Interviewer: The target is a SpaA-like prealbumin fold domain-containing protein from Streptomyces: MVLTAAAPALAAPPPAAAGSAKVVLRSTDLDTGAPLPGARFELWRETNDRAGLQSTGRGADERQHDRDCVTDAKGVCTVELLTGETYYALQVAAPAGYEWPDEASTGFDLGAAAARDGFVLNVPNRRPGTAYSGWIRVRKKDAKTGTPLHGAVFELWKETNGTTGLKTGGVDADQRVRPGCATDADGTCAFEGLADGGYFLVEKDVPEGYVMPKTPVTGPYRLDAASGRQLVLTVHNKRAEPIPLEEKGAAADEGTREGGRRARTERPGAPVE

The starting design is a 79-residue minibinder: MKIYTLRVIDKEDGEPIDAEGTSIENLLQVGMDDENGLKFTITSPDGFDLTHSKEDLTEEIKEELRKLAKELKELIEKA

Predicted structure:
């Protein structure tokens, strides 16, 4: 924000721009995390309020940049995108010797912090002939009643960096091997086609009326021959408690209890500069 | 085919996460490797529990737990 009291006509401010973020697309071997040159991506911006990428037809989402992003010898390619938007990376060619992924597009949101910090999207690729026979099934239940809950959303990540804990950012991040898996009416979602290795489960969304766990990441869970390459996991959510009707004192001031959301991410950024 | 269960109690909110499988060795390793657990319990098909805290898992203790799991497995398979 530029304050030009003395000569406003001389310094037309630039348009108020959304921040621009450096986005690194990283292509990796699904099993090893090794970087892969030669993956080719189109970038698309979500513009039609329909879930997922629509890349053809009337009302399709908006292609960003006229040229593809092709990963280099370090397995990366870089584009600039405006923050505050949802995007899809559509893989339009696999690295040499790799199979096409089952889902060719990967959605991601660029929050305002990405303008400062950048953003890395890891896109795994499968080798032919690698055994991908493992699975993890997740069941979601009400913590008190055991009732199956639909609408919980999980991601699955694979440990590929040798360090303790799930690491989701940076060049040595672990790999997100599956986008969101929502539990169905039986409270179940499944991650199939998994190679041996250690996996983390991340709860990304909870059923309506339920509380997000303080620790939404669990694991690691190892799939190997000893496990029969299968695991069934049960995760519990607590129902949110209603605000008591007889709250004493200053009326149950709504903003203070919920964080209002609003959360306004604070401040002022005002990059003023 | 014998089904074992593992329960890990989260150290921050006390909520369990459960796993089921046919390999007590794998479930024990999952329990020992879980990064946010306060303690874990493995329950055999016969209902015996093997519970241990996560705070004091030396390599010696881990090896003792593996031996105990093997003995329990052998007992279960003989029944």
């Amino acid at each position: 924000m530029v304050l030009t009291a003395a000569a406003p006509a001389l310094a037309a401010p630039p348009p108020a721009a959304a921040g621009s973020a450096k986005v690194v697309l990283r292509s990796t071997d699904l099993d090893t995390g090794a970087p892969l040159p030669g993956a080719r991506f189109e970038l698309w911006r979500e513009t039609n309020d329909r879930a997922g990428l629509q890349s053809t037809g009337r009302g399709a989402d908006e292609r960003q940049h006229d040229r593809d992003c092709v990963t280099d010898a370090k397995g990366v390619c870089t584009v600039e995108l405006l923050t505050g938007e949802t995007y899809y990376a559509l893989q339009v060619a696999a690295p040499a010797g790799y199979e096409w992924p089952d889902e060719a597009s990967t959605g991601f949101d660029l929050g305002a912090a990405a303008a400062r910090d950048g953003f890395v999207l890891n896109v795994p690729n499968r080798r032919p002939g690698t055994a991908y026979s493992g699975w993890i099934r997740v069941r979601k239940k009400d913590a008190k009643t055991g009732t199956p809950l639909h609408g919980a959303v999980f991601e699955l990540w694979k440990e590929t960096n040798g360090t303790t804990g799930l690491k989701t950012g940076g060049v040595d991040a672990d790999q997100r091997v599956r986008p969101g898996c929502a539990t169905d009416a039986d409270g179940t979602c499944a991650f199939e086609g998994l190679a041996d290795g250690g996996y983390f489960l991340v709860e990304k969304d909870v059923p309506e009326g339920y509380v997000m766990p303080k620790t939404p990441v669990t694991g690691p869970y190892r799939l190997d021959a000893a496990s029969g390459r299968q695991l069934v996991l049960t995760v519990h959510n607590k129902r949110a408690e209603p605000i008591p009707l007889e709250e004493k004192g200053a009326a149950a001031d709504e903003g203070t209890r919920e964080g209002g959301r609003r959360a306004r991410t604070e401040r002022p950024g005002a990059p003023v500069e | 085919m014998k089904i074992y269960t593992l329960r890990v109690i989260d150290k921050e909110d006390g909520e369990p996460i459960d796993a089921e499988g046919t390999s007590i060795e794998n479930l024990l390793q999952v329990g020992m490797d879980d990064e946010n657990g306060l303690k874990f319990t493995i329950t055999s098909p016969d209902g015996f529990d093997l519970t241990h805290s996560k705070e004091d898992l030396t390599e010696e203790i881990k090896e003792e737990l593996r031996k105990l799991a093997k003995e329990l497995k052998e007992l279960i398979e003989k029944a």

How does it sit?

Designer: Its second strand pairs with a target strand, binder D18 and E20 making backbone hydrogen bonds to target T234 and V232. Its first helix lies against target Y221 and its neighbours. All structures and outcomes here are computed, not measured.

Interviewer: Take D18, with its backbone bond to target T234. If D18I were the only change, would binding stay the same?

Designer: No, it is predicted to decrease, and the variant has no reliable placement. Isoleucine could make the same backbone bond, so that contact doesn't explain the loss. The start remains our reference, the best design so far.

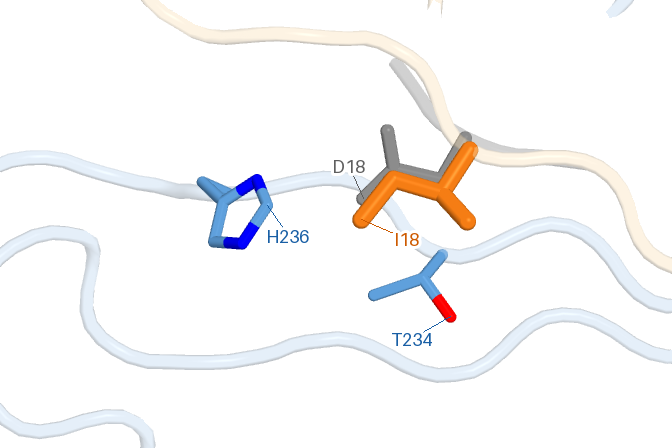
D18I near target T234 and H236, with the old side chain gray, the new one orange and target residues blue. Throughout, dashed lines are the polar contacts of just the one model drawn; the description keeps to bonds found in a majority of the models.

Interviewer: Binder E35 rests on target T164 and P220 and bonds to the backbone of G165 and G219. How would D18A/E35R change the interaction?

Designer: It would weaken it greatly, the prediction says, leaving no dependable pose. Losing either acidic side chain could be responsible.

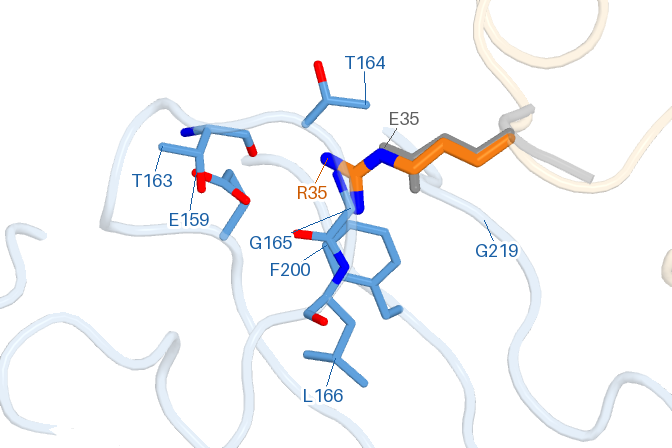
E35R laid onto the earlier design's pose, near target E159, T164, G165 and G219.

Interviewer: Binder E15, on the second strand, forms a salt bridge with target K238. What would you expect from E15T/E35P?

Designer: Expect stronger binding, probably; this becomes the reference. T15 still lies against K238 without the salt bridge, while P35 only grazes target G219. Proline may stiffen its loop, but neither mutation can be credited alone.

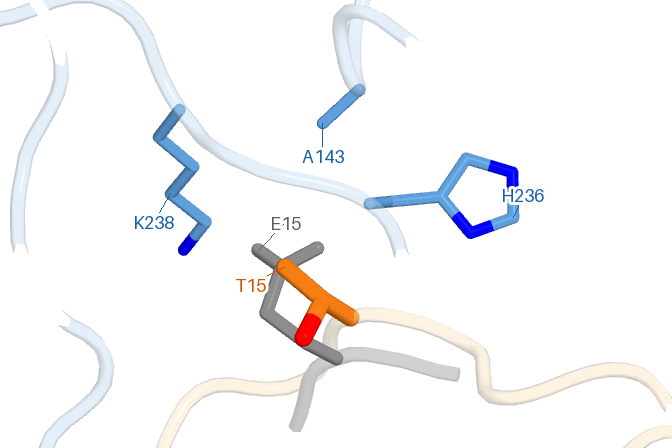
E15T near target A143, H236 and K238.

Interviewer: Binder N36, in that loop, leans on target T215. Your verdict on N36L: tighter, looser or the same?

Designer: Far looser, as modelled. Leucine still meets T215, so I infer that the amide matters, perhaps for hydrogen bonds that shape the loop.

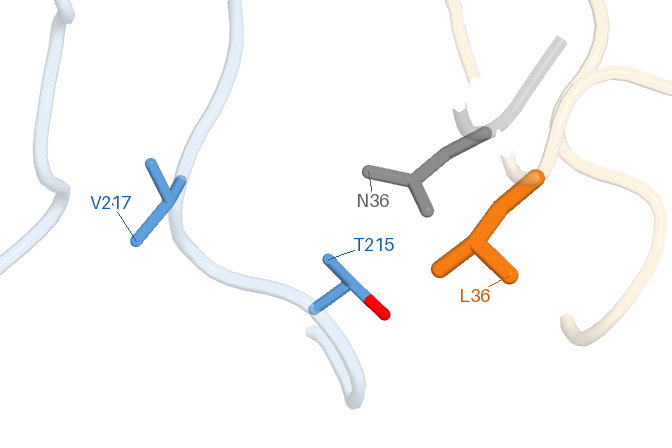
N36L near target T215 and V217.

Interviewer: Binder loop residue S23 touches target S227, and P35 grazes target G219. With S23N/P35E, would binding stay the same?

Designer: No, predicted binding falls sharply. N23 keeps the S227 contact and bonds to the backbone of target A226, but E35 finds no steady partner. The pose shifts, and binder T22 loses its bond to the S227 backbone. Extra bulk at 23 or losing the proline might be responsible.

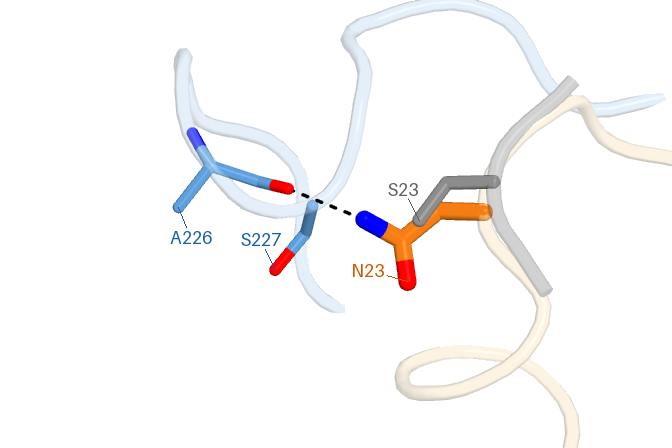
S23N near target A226 and S227.

Interviewer: Binder D10, on the first strand, just brushes target T215. How would D10K change the interaction?

Designer: It is predicted to strengthen it, so the reference gains D10K. Lysine only skims target P213 and T215, but binder E12 now rests on P213 and bonds to the backbone of K214 and T215. The benefit looks indirect: a positive charge in this acidic binder stretch may help position E12.

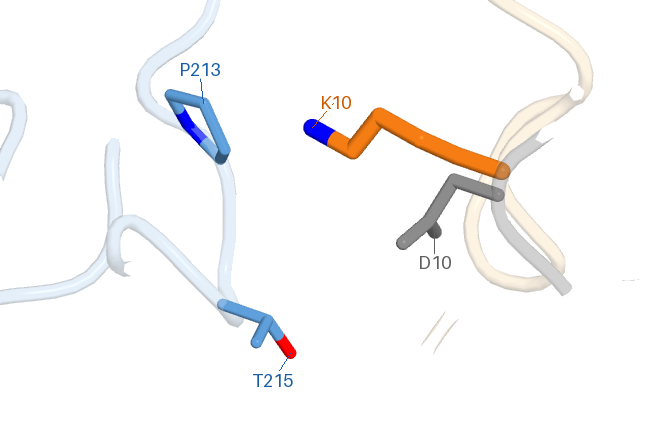
D10K near target P213 and T215.

Interviewer: Binder V30, in the first helix, sits against target Y221. What would you expect from V30A?

Designer: Expect stronger binding; this mutation is kept too. Alanine still meets Y221, and binder A19 joins it there. Binder S23 gains contact with target A226, while binder N26 now lies against target R222, giving up its bond to that backbone and its contact with S227. A smaller side chain may let the helix settle closer.

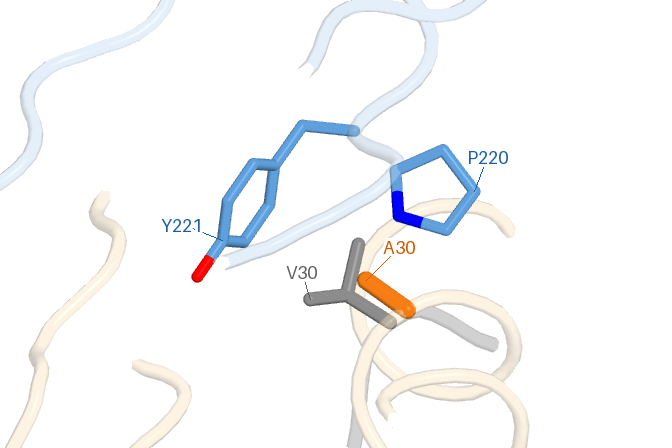
V30A near target P220 and Y221.

Interviewer: Binder S23 now nestles against target A226 and S227. Is S23K tighter, looser or the same?

Designer: Much looser in the prediction, with no trustworthy pose. This turn may have little room for a larger side chain, which would also fit S23N/P35E.

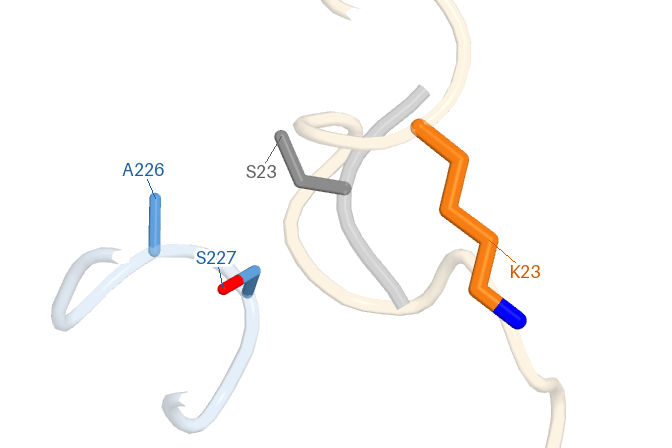
S23K laid onto the earlier design's pose, near target A226 and S227.

Interviewer: Binder L6, on the first strand, hardly reaches target Y221. With L6R alone, would binding stay the same?

Designer: No, computed binding drops steeply, and the binder's placement becomes uncertain. So faint a contact explains little. Leucine may support the binder's fold, where a buried charge would be costly.

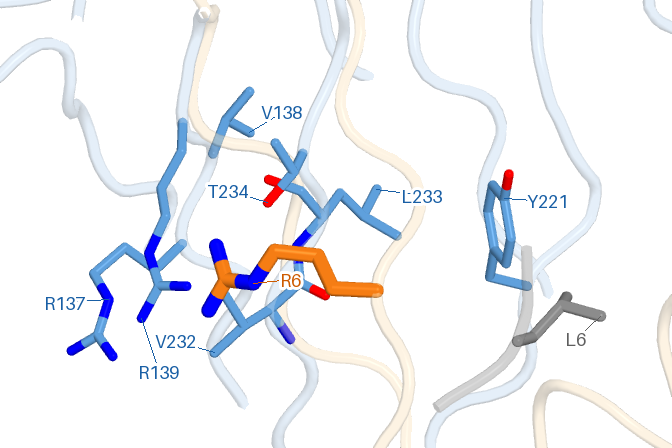
L6R laid onto the earlier design's pose, near target R139, Y221 and L233.

Interviewer: Binder A19, on the pairing strand, touches target Y221. How would A19V change the interaction?

Designer: It likely wouldn't change predicted binding, so the reference keeps alanine. Valine touches Y221 and also target L233, and binder E20 gains contact with target V232. There seems to be room, but no reward for filling it.

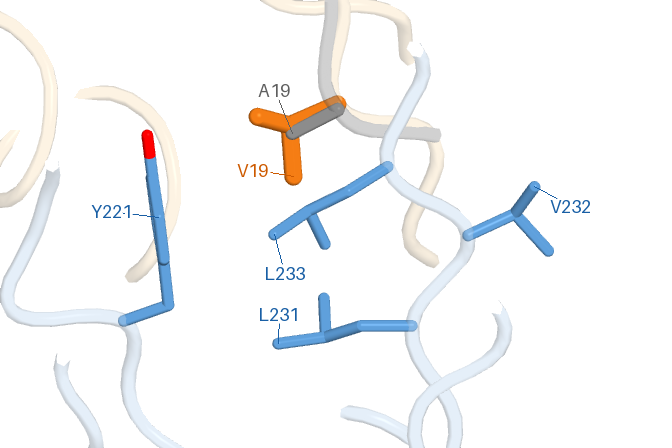
A19V near target Y221, V232 and L233.

Interviewer: Binder N26, in the first helix, lies against target R222 and hydrogen-bonds to D224. What would you expect from N26W?

Designer: Expect far weaker binding. Tryptophan contacts target R222, D224 and S227 and still bonds to D224. Elsewhere, binder K10 gains a bond to the backbone of target V217, but E12 loses its hold on target P213, K214 and T215. The large ring may nudge the binder enough to disturb that distant loop.

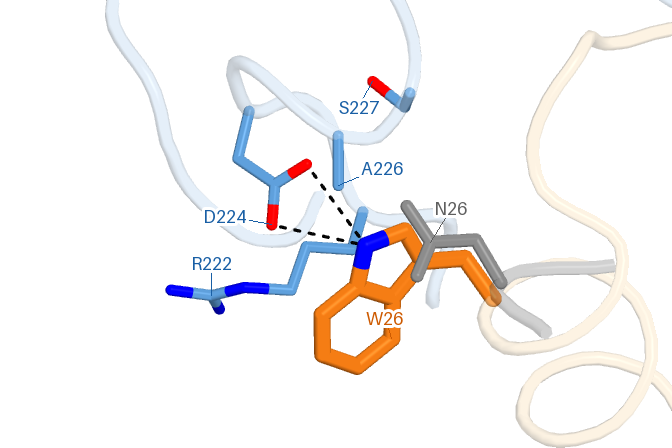
N26W near target R222, D224 and S227.

Interviewer: Binder R7, on the first strand, makes glancing contact with target H236. Your verdict on R7I?

Designer: Far looser, by prediction, and no clear pose emerges. The contacts don't account for a loss that large.

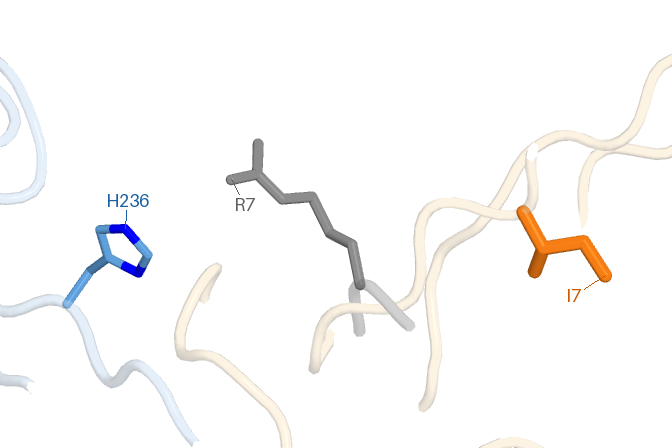
R7I laid onto the earlier design's pose, near target H236.

Interviewer: Binder loop residue D34 hydrogen-bonds to target T218 and the G219 backbone, while N26 meets target R222 and D224. Would binding stay the same with N26Q/D34L?

Designer: No, it is predicted to decrease greatly, without a reliable pose. Leucine's side chain cannot hydrogen-bond, and glutamine may be too long for its site, but their effects can't be separated.

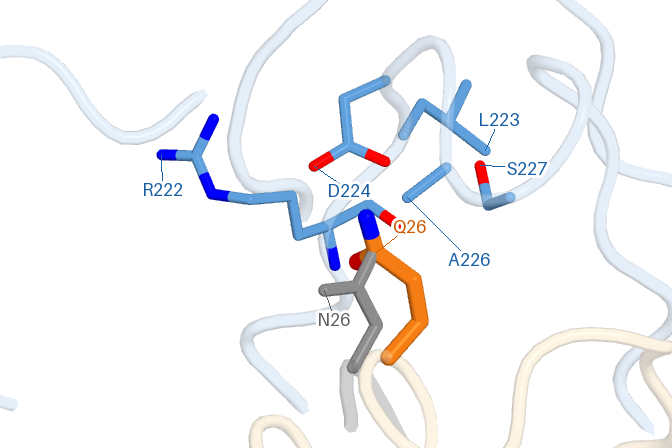
N26Q laid onto the earlier design's pose, near target R222, D224 and S227.

Interviewer: Binder loop residue E12 rests on target P213 and K214 and bonds to the backbone of K214 and T215. How would E12D change the interaction?

Designer: Modelled binding stays about the same, and the reference stands. Aspartate loses the packing but keeps those bonds, and binder K10 gains one to the T215 backbone. The carboxylate seems to matter more than its reach.

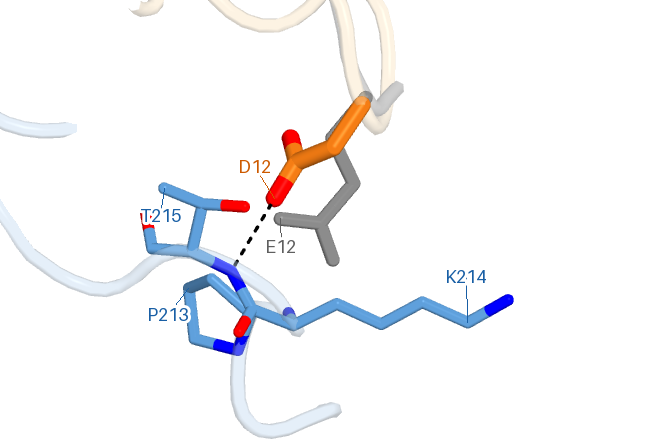
E12D near target P213, K214 and T215.

Interviewer: Which design comes out best?

Designer: The one carrying D10K/E15T/V30A/E35P, predicted to bind far better than the start, with a confidently modelled interface: MKIYTLRVIKKEDGTPIDAEGTSIENLLQAGMDDPNGLKFTITSPDGFDLTHSKEDLTEEIKEELRKLAKELKELIEKA

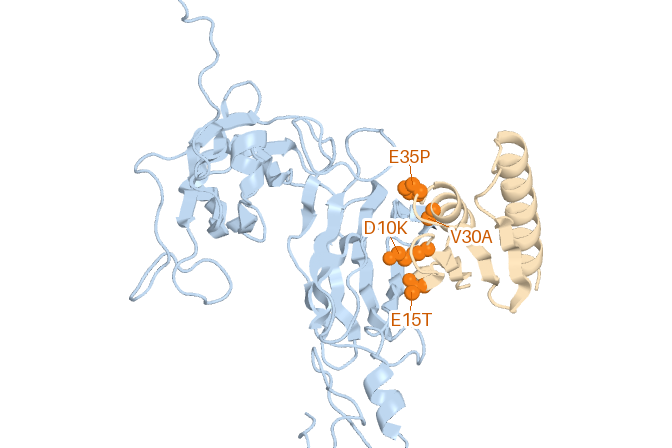
The whole final complex, with the target pale blue, the binder pale orange and side chains that differ from the start as orange spheres.

Interviewer: What does this target want from a binder?

Designer: The predictions favor a strand paired with target V232 and T234 through binder E20 and D18, with E20 also bridging to target R139. Against target Y221 they favor small nonpolar side chains: alanine at binder 30, and alanine or valine at 19.

Around that centre, they favor an acid at binder 12 for the backbone of target K214 and T215, lysine at 10, and asparagine at 26 and 36, facing target D224 and T215 respectively. Binder T15 and P35 are supported only as a pair, and the best design retains S23 and the hydrogen-bonding D34.

They argue against bulk at binder 23 or 26, isoleucine at 18 and leucine at 36. They also caution against replacing binder L6 or R7 merely because those residues scarcely meet the target.